# Minibinder mutations against an Lrp/AsnC family regulator

The target was an Lrp/AsnC family transcriptional regulator from Ferrovibrio.

Target sequence: MRRIPGIRDDLDRQLIALLQTDARQSTMTLAKRLGLARSTVHERIRRLERDGVIRGYIVRLGRDPFADYTQAIALLALAQRQQRSVVDRLVKLPEVRLCYTISGDCDLFILLEAPRLEDLDAVIDEIVALPGVERCRSFIVLAKKIERHGNFADSA

Starting binder sequence: GVEDILRSYGVDPSTVELNYPNVYALRRMDWLLDIQEGVSPEYKKKLFQQFVENLIESEEDGFEVERKGRKEAKRLIAEYKKENQ

Backbone model:
């Protein structure tokens, strides 16, 4: 298994996984689950925070305020040496959730999200018109069947 | 961020409520104007300021204002380009 910078051992990995499930668990609960002293758990969390492995904490809402938003996938084929300029433009677009370089016939994979399909259609048209974009294949996301974040097991 | 965008167009950020729909609308309009070629900075500023006035005065949320404003801006830009040939 590849080592991640700032993660010393499997206990750090397990601690991160527990925090990703519920970051508000008490130090006592975490210590009990990991077989560690409370002070050891506190020290490990503080170190992970100091080292930038844990950058912060966010809330996950009970109802997704964006549940009605639509998503599209765009695959872009770019002119030679145009990747940086196109990506620099895409960074500024609020609809861009993800942008990856990929292998194959296209150069970029882009996940777009917007309130309505017409918003996606508009932004795709504008992306296609950017200098350096030679081809675009787009696909409307019909349903999110599986979506995972990070390296942790599914909880029941 | 969006406050810097507003200042770049000569708009006081305190005049706009910066909720998520409005932030989206402001960033989206700025992007639309930024990618336009053949439009003077002065006309882009005029279009953005008109858009912000609509955003402030509208009872609709920033998403709907952006949808209408995007179409209007594209129409006005097309007219501007025809007049400046």
């Amino acid at each position: 298994m590849r080592r991640i910078p700032g993660i010393r051992d499997d206990l750090d990995r397990q601690l991160i996984a527990l925090l990703q499930t519920d970051a508000r668990q008490s130090t006592m609960t975490l210590a009990k689950r990991l077989g560690l002293a409370r002070s050891t758990v506190h020290e490990r969390i503080r170190r992970l925070e100091r080292d930038g492995v844990i950058r912060g904490y966010i809330v996950r809402l009970g109802r997704d305020p964006f549940a009605d938003y639509t998503q599209a996938i765009a695959l872009l084929a770019l002119a030679q040496r145009q990747q940086r300029s196109v990506v620099d433009r895409l960074v500024k677009l609020p609809e861009v959730r993800l942008c990856y370089t990929i292998s194959g016939d296209c150069d970029l994979f882009i996940l777009l999200e917007a309130p309505r399909l017409e918003d996606l259609d508009a932004v795709i048209d504008e992306i296609v018109a950017l200098p350096g974009v030679e081809r675009c294949r787009s696909f409307i996301v019909l349903a999110k069947k599986i979506e995972r974040h990070g390296n942790f097991a599914d909880s029941a | 961020g969006v406050e810097d965008i507003l200042r770049s167009y000569g708009v006081d950020p305190s005049t706009v409520e910066l909720n998520y729909p409005n932030v989206y609308a402001l960033r989206r309009m700025d992007w639309l104007l930024d990618i336009q070629e053949g439009v003077s900075p002065e006309y882009k500023k005029k279009l953005f300021q008109q858009f912000v006035e609509n955003l402030i005065e509208s009872e609709e949320d920033g998403f709907e204002v952006e949808r209408k404003g995007r179409k209007e801006a594209k129409r006005l830009i097309a007219e501007y380009k025809k007049e400046n040939q």

All structures and binding outcomes described here were predicted by computation, and none was measured experimentally.

## Arg28Thr

Arg28Thr scored far below the starting design, which remained the parent. In binder helix 2, Arg28 had rested against target Pro94 and formed salt bridges with Glu95 and Glu126. Threonine is too short to span that gap and carries no charge, which probably explains why the mutant could not be placed reliably on the target.

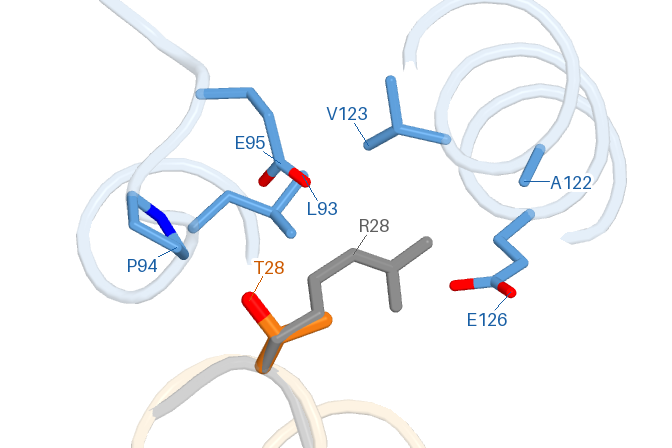
Arg28Thr overlaid on the parent's pose, with the old side chain in gray, the new one in orange, and target residues including Pro94, Glu95 and Glu126 in blue. Each close-up shows one of several predicted models, with close polar atoms joined by dashes; some don't hold up in repeat predictions, and the text doesn't count them.

## Pro21Ser, Tyr24Phe and Phe63Trp

Predicted affinity increased with Pro21Ser, Tyr24Phe and Phe63Trp, and this mutant became the parent. Binder position 21 made no consistent contact either way. Phe24 stayed against target Pro94 and Glu95, giving up tyrosine's hydrogen bond to Glu95 and its contact with Pro115. In binder helix 4, Trp63 met target Tyr69 and Pro115 as phenylalanine had, perhaps covering them better with its larger ring.

Elsewhere, binder Arg28 gained contact with target Leu93, and binder Glu66 no longer sat near the like-charged target Asp119. Binder Asp34 and Arg70 lost salt bridges. The gain could not be assigned to any one mutation.

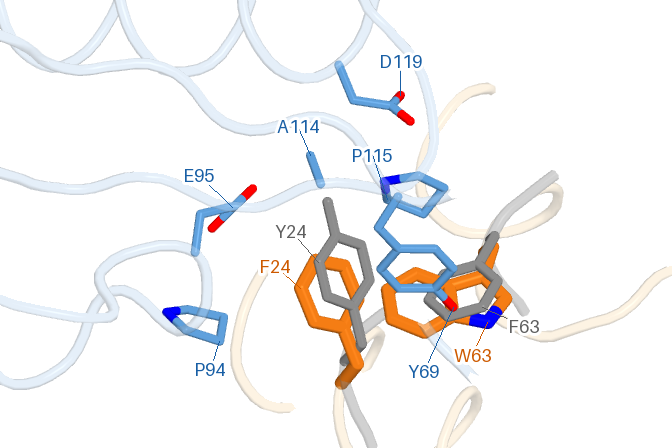
Tyr24Phe and Phe63Trp with target Tyr69, Pro94, Glu95 and Pro115.

## Trp31Lys

Trp31Lys was predicted to weaken binding greatly. The tryptophan, in binder helix 2, had lain against target Lys92, Leu93, Glu126 and Leu130 while hydrogen bonding to the backbone of Arg89. No dependable complex emerged with lysine, suggesting that a flexible, charged chain could not replace the broad indole ring, even with a glutamate nearby.

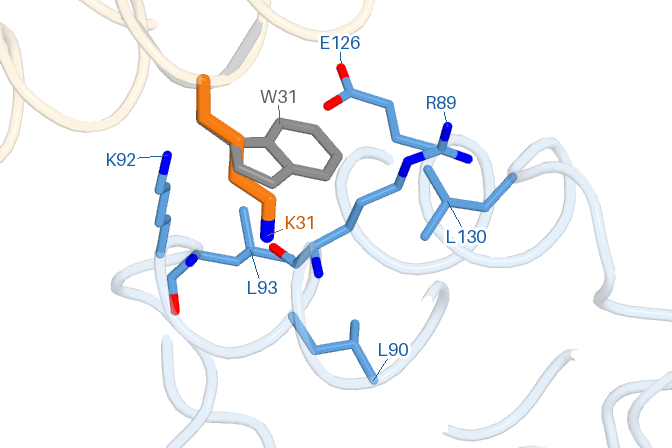
Trp31Lys overlaid on the parent's pose, beside target Arg89, Lys92, Leu93, Glu126 and Leu130.

## Trp31Gln and Trp63Glu

The calculation strongly disfavored Trp31Gln with Trp63Glu and left the binder's position uncertain. The mutations removed the rings that had covered target Leu93 and Leu130 on one side and Tyr69 and Pro115 on the other. Glutamine can still donate a hydrogen bond, but neither replacement offers much nonpolar surface.

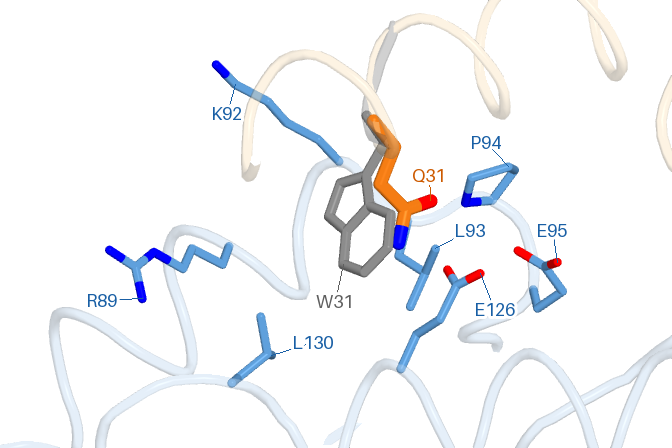
Trp31Gln superimposed on the parent's pose, near target Arg89, Leu93 and Leu130.

## Arg28Lys and Arg67Asn

Predicted affinity decreased sharply with Arg28Lys and Arg67Asn, and no convincing binding mode remained. Lysine kept the charge facing target Glu95 and Glu126, but lacked the branched guanidinium group that can engage both. In binder helix 4, asparagine removed the charge that had paired with target Asp119. Either loss could have been responsible.

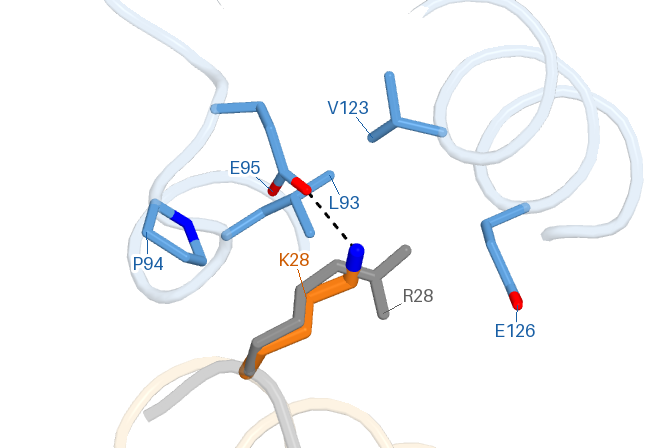
Arg28Lys with target Pro94, Glu95 and Glu126.

## Tyr20Thr and Arg70Met

Together, Tyr20Thr and Arg70Met were predicted to be very harmful. Binder Tyr20 had leaned on target Phe66, whereas binder Arg70 only grazed target Asp119, Ala122 and Glu126. The mutant had no well-defined placement. Losing a positive charge near acidic residues may have mattered, but these modest contacts did not readily explain so large a drop.

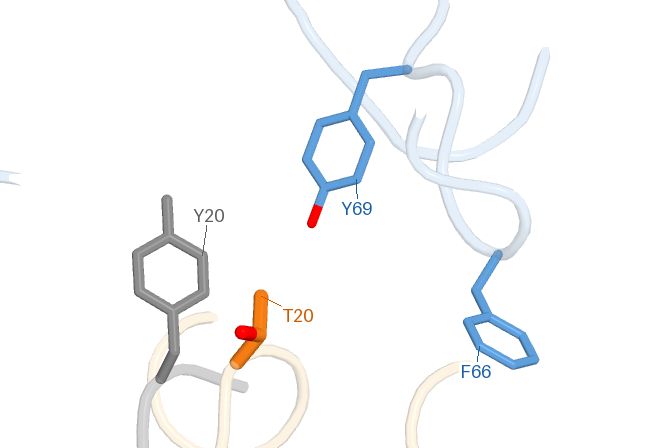
Tyr20Thr with target Phe66 and Tyr69.

## Arg28Ala, Trp63Gln and Glu64Arg

The mutant carrying Arg28Ala, Trp63Gln and Glu64Arg scored far below the parent, and its docking was unreliable. Alanine could not bridge target Glu95 and Glu126, and glutamine removed the ring over target Pro115. Binder position 64 also turned positive near target Arg116, inviting repulsion. Each was a plausible liability.

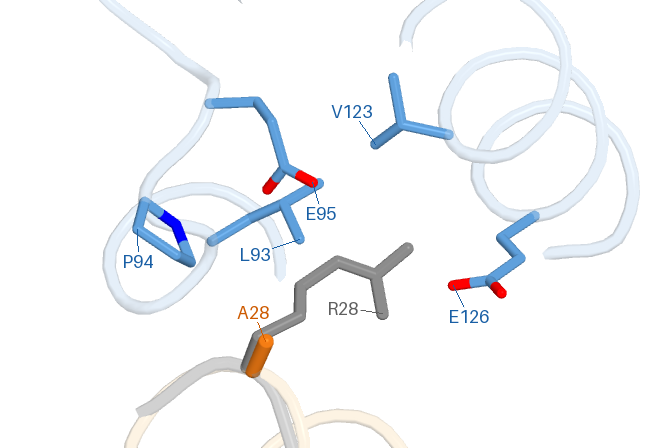
Arg28Ala overlaid on the parent's pose, with target Pro94, Glu95 and Glu126.

## Tyr20Met, Arg28Glu and Arg67Asp

Combining Tyr20Met, Arg28Glu and Arg67Asp was predicted to weaken binding severely. Both binder arginines had paired with target carboxylates, Arg28 with Glu95 and Glu126 and Arg67 with Asp119. Reversing their charges probably turned attraction into repulsion. Without a trustworthy complex, the effect of methionine near target Phe66 could not be judged.

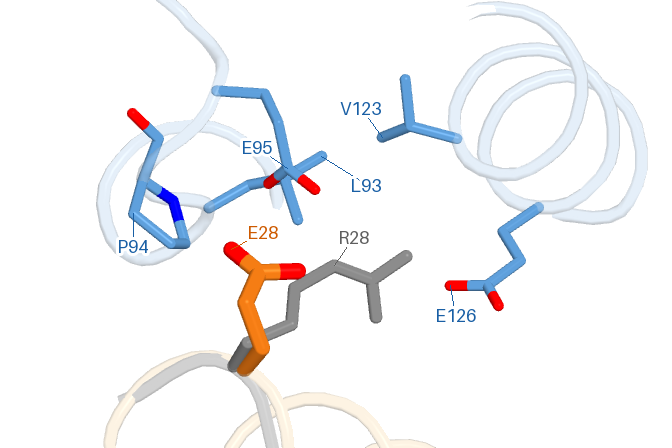
Arg28Glu superimposed on the parent's pose, near target Glu95 and Glu126.

## Tyr20Ser and Phe48Tyr

Tyr20Ser with Phe48Tyr was favored by the calculation, and both mutations were carried forward. Serine retained only a glancing contact with target Phe66, while position 48, in binder helix 3, had no regular target partner before or after. The contacts did not explain the gain, but an aromatic ring at binder position 20 appeared dispensable.

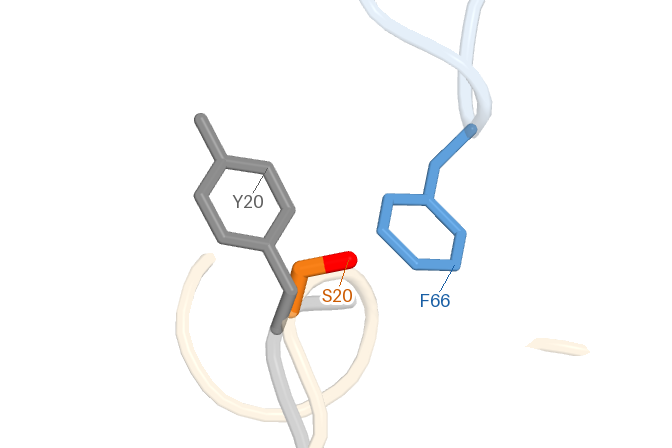
Tyr20Ser beside target Phe66.

## Leu32Asn and Arg67Tyr

A large decrease in predicted affinity followed Leu32Asn and Arg67Tyr, with no clear binding geometry. Binder Leu32 had merely brushed target Glu126, whereas binder Arg67 had lain along target Arg116 and formed a salt bridge with Asp119. Losing that bridge seemed the likelier cause, although the mutations were not separated.

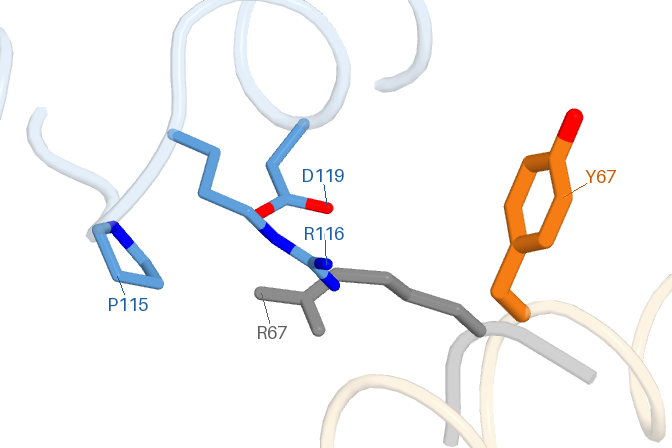
Arg67Tyr with target Pro115, Arg116 and Asp119.

## Phe24Tyr and Trp63Phe

Phe24Tyr and Trp63Phe, which restored the starting residues, scored below the parent. Binder Tyr24 regained its hydrogen bond to target Glu95, and binder Glu64 and Arg70 recovered salt bridges to target Arg116 and Asp119, respectively. The smaller ring at position 63 still touched target Pro115 but lost Tyr69. Added polar contacts were thus no guarantee of a better prediction, and the Phe24 and Trp63 pair was retained.

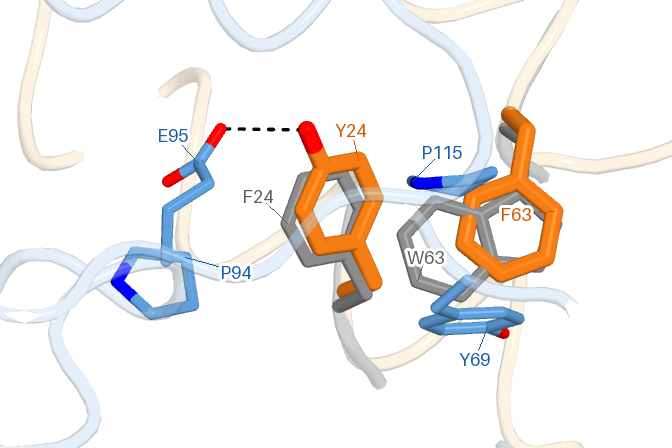
Phe24Tyr and Trp63Phe with target Tyr69, Pro94, Glu95 and Pro115.

## Trp31Leu, Ile35Arg and Lys74Arg

Trp31Leu, Ile35Arg and Lys74Arg were heavily disfavored by the calculation, which found no credible arrangement. Although nonpolar, leucine lacked the indole's breadth and its hydrogen bond donor for the backbone of target Arg89. Binder Arg35 put a charge where isoleucine had met target Leu130. Lys74Arg looked mildest, since it preserved the charge that had paired with target Glu126.

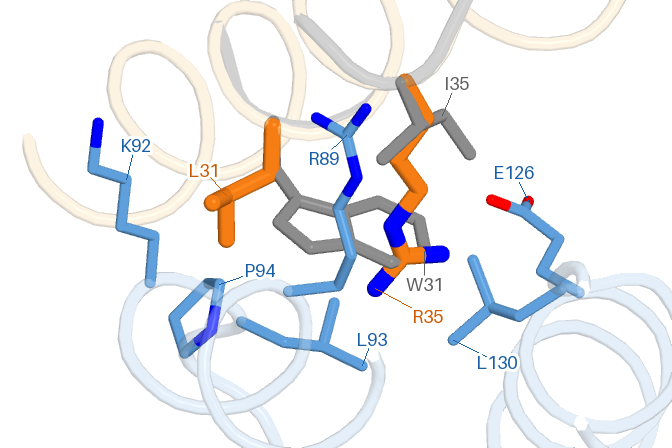
Trp31Leu and Ile35Arg overlaid on the parent's pose, with target Arg89, Leu93 and Leu130.

## Leu32Asp, Asp34Glu and Ile35Trp

The combination of Leu32Asp, Asp34Glu and Ile35Trp was predicted to be harmful. Binder Glu34 gained a salt bridge to target Lys92, but Asp32 brought negative charge close to target Glu126. Binder Trp35 lay against target Arg89 instead of Leu130, and binder Trp31 lost its contact with Glu126. Repulsion and altered packing may have outweighed the new bridge.

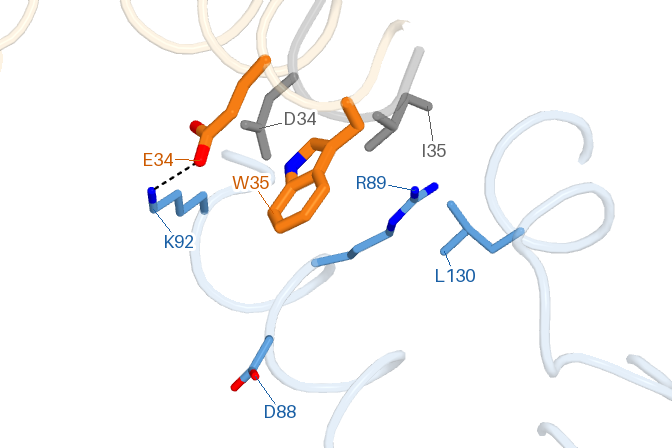
Ile35Trp and Asp34Glu with target Arg89, Lys92 and Leu130.

## Arg28Ile

Arg28Ile scored far below the parent and yielded no reliable complex. Isoleucine might have supplied nonpolar contact with target Leu93 and Pro94, but it could not pair with Glu95 or Glu126. As with threonine, the result pointed to a need for both reach and charge.

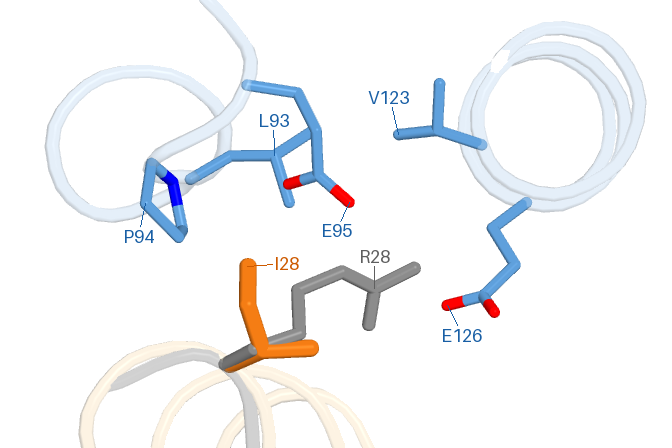
Arg28Ile superimposed on the parent's pose, among target Leu93, Pro94, Glu95 and Glu126.

## Leu32Phe

Predicted affinity decreased with Leu32Phe. Like leucine, phenylalanine made only marginal contact with target Glu126, so the contacts gave no clear reason. A bulkier nonpolar group may have been poorly suited to the edge of a carboxylate.

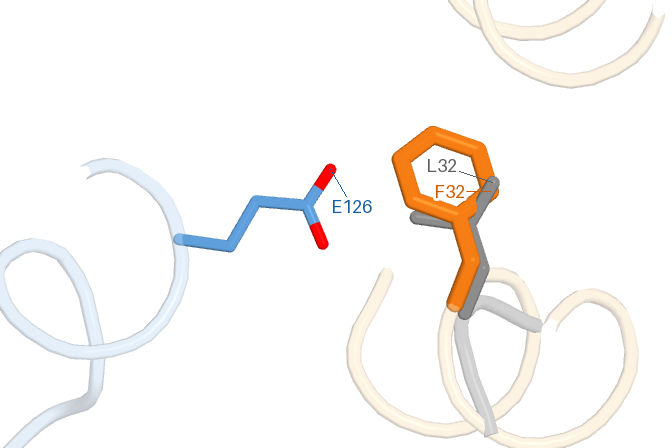
Leu32Phe beside target Glu126.

## Arg67Asn and Lys71Tyr

Arg67Asn with Lys71Tyr was predicted to weaken binding greatly, leaving the docking unresolved. Binder helix 4 lost the arginine that paired with target Asp119 and a lysine that skimmed target Glu118, probably spoiling its match to this acidic surface. Every mutant lacking Arg67 fared badly, though each carried other mutations too.

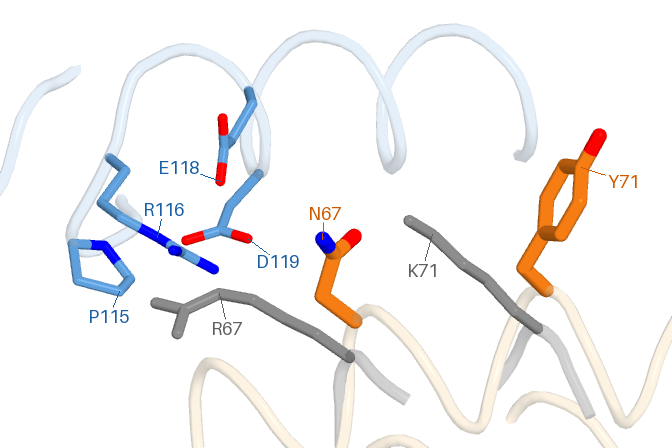
Arg67Asn and Lys71Tyr with target Arg116, Glu118 and Asp119.

## Phe24Tyr and Arg28Asn

The calculation strongly disfavored Phe24Tyr with Arg28Asn and did not settle on a binding mode. Tyrosine at binder position 24 had been compatible with a defined complex earlier. Suspicion therefore fell mainly on the short, neutral asparagine, which could not reproduce the salt bridges to target Glu95 and Glu126.

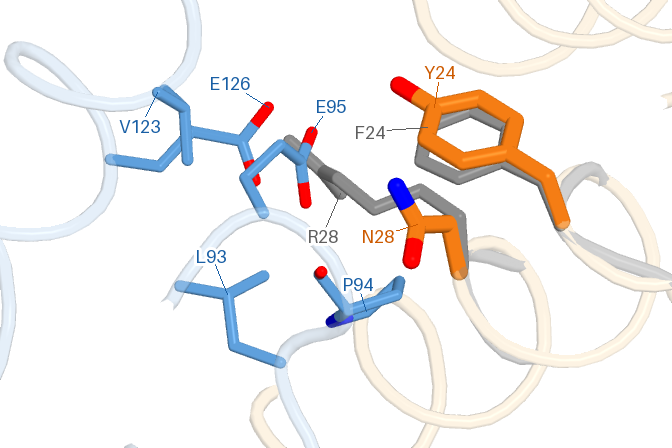
Phe24Tyr and Arg28Asn overlaid on the parent's pose, with target Pro94, Glu95 and Glu126.

## Leu32Arg

Leu32Arg was predicted to strengthen binding and was kept. Where leucine had hardly reached target Glu126, arginine formed a salt bridge, while binder Lys74 lost its own bridge to that residue. Binder Trp63 exchanged target Tyr69 for Ala114 and Asp119, and binder Glu64 paired with target Arg116 again. Charge complementarity was the likely benefit, consistent with the poorer results of mutants carrying asparagine, aspartate or phenylalanine here.

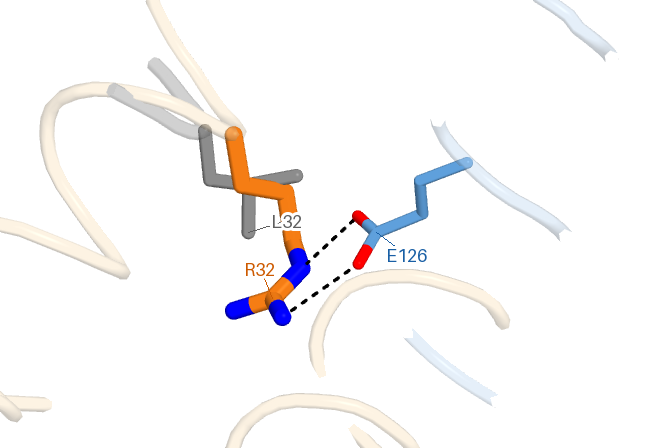
Leu32Arg beside target Glu126.

## The final design and what the predictions favored

The Leu32Arg mutant was the best design overall, scoring far above the start with a confidently predicted interface. It also carried Tyr20Ser, Pro21Ser, Tyr24Phe, Phe48Tyr and Phe63Trp.

Final binder sequence: GVEDILRSYGVDPSTVELNSSNVFALRRMDWRLDIQEGVSPEYKKKLYQQFVENLIESEEDGWEVERKGRKEAKRLIAEYKKENQ

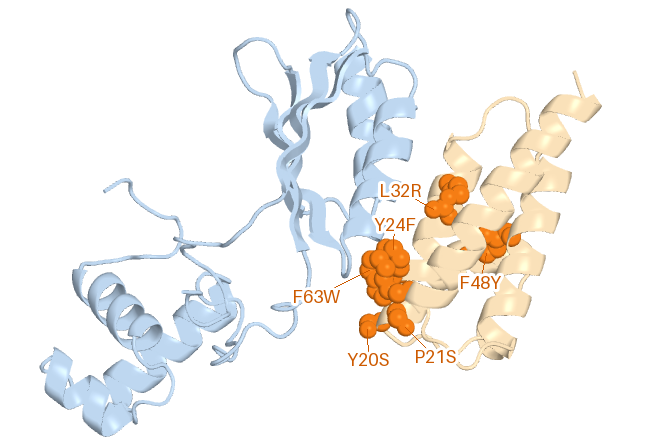
The final complex, with the target in pale blue, the binder in pale orange and side chains that differ from the start as orange spheres.

The predictions favored long, positive side chains facing the target's acidic residues. In binder helix 2, Arg28 bridged target Glu95 and Glu126, and Arg32 also engaged Glu126. In helix 4, Arg67 and Arg70 paired with target Asp119, though the evidence for their importance came only from combined mutations.

Nonpolar packing carried the rest of the modelled interface. Binder Trp31 covered target Leu93 and Leu130 and hydrogen bonded to the Arg89 backbone, with binder Ile35 alongside. Binder Phe24 and Trp63 were preferred as a pair, over target Pro94 and Pro115 respectively.

The calculations argued against replacing binder Arg28 or Trp31, stripping positive charge from helix 4, or putting an acidic or bulky nonpolar side chain at binder position 32, next to target Glu126.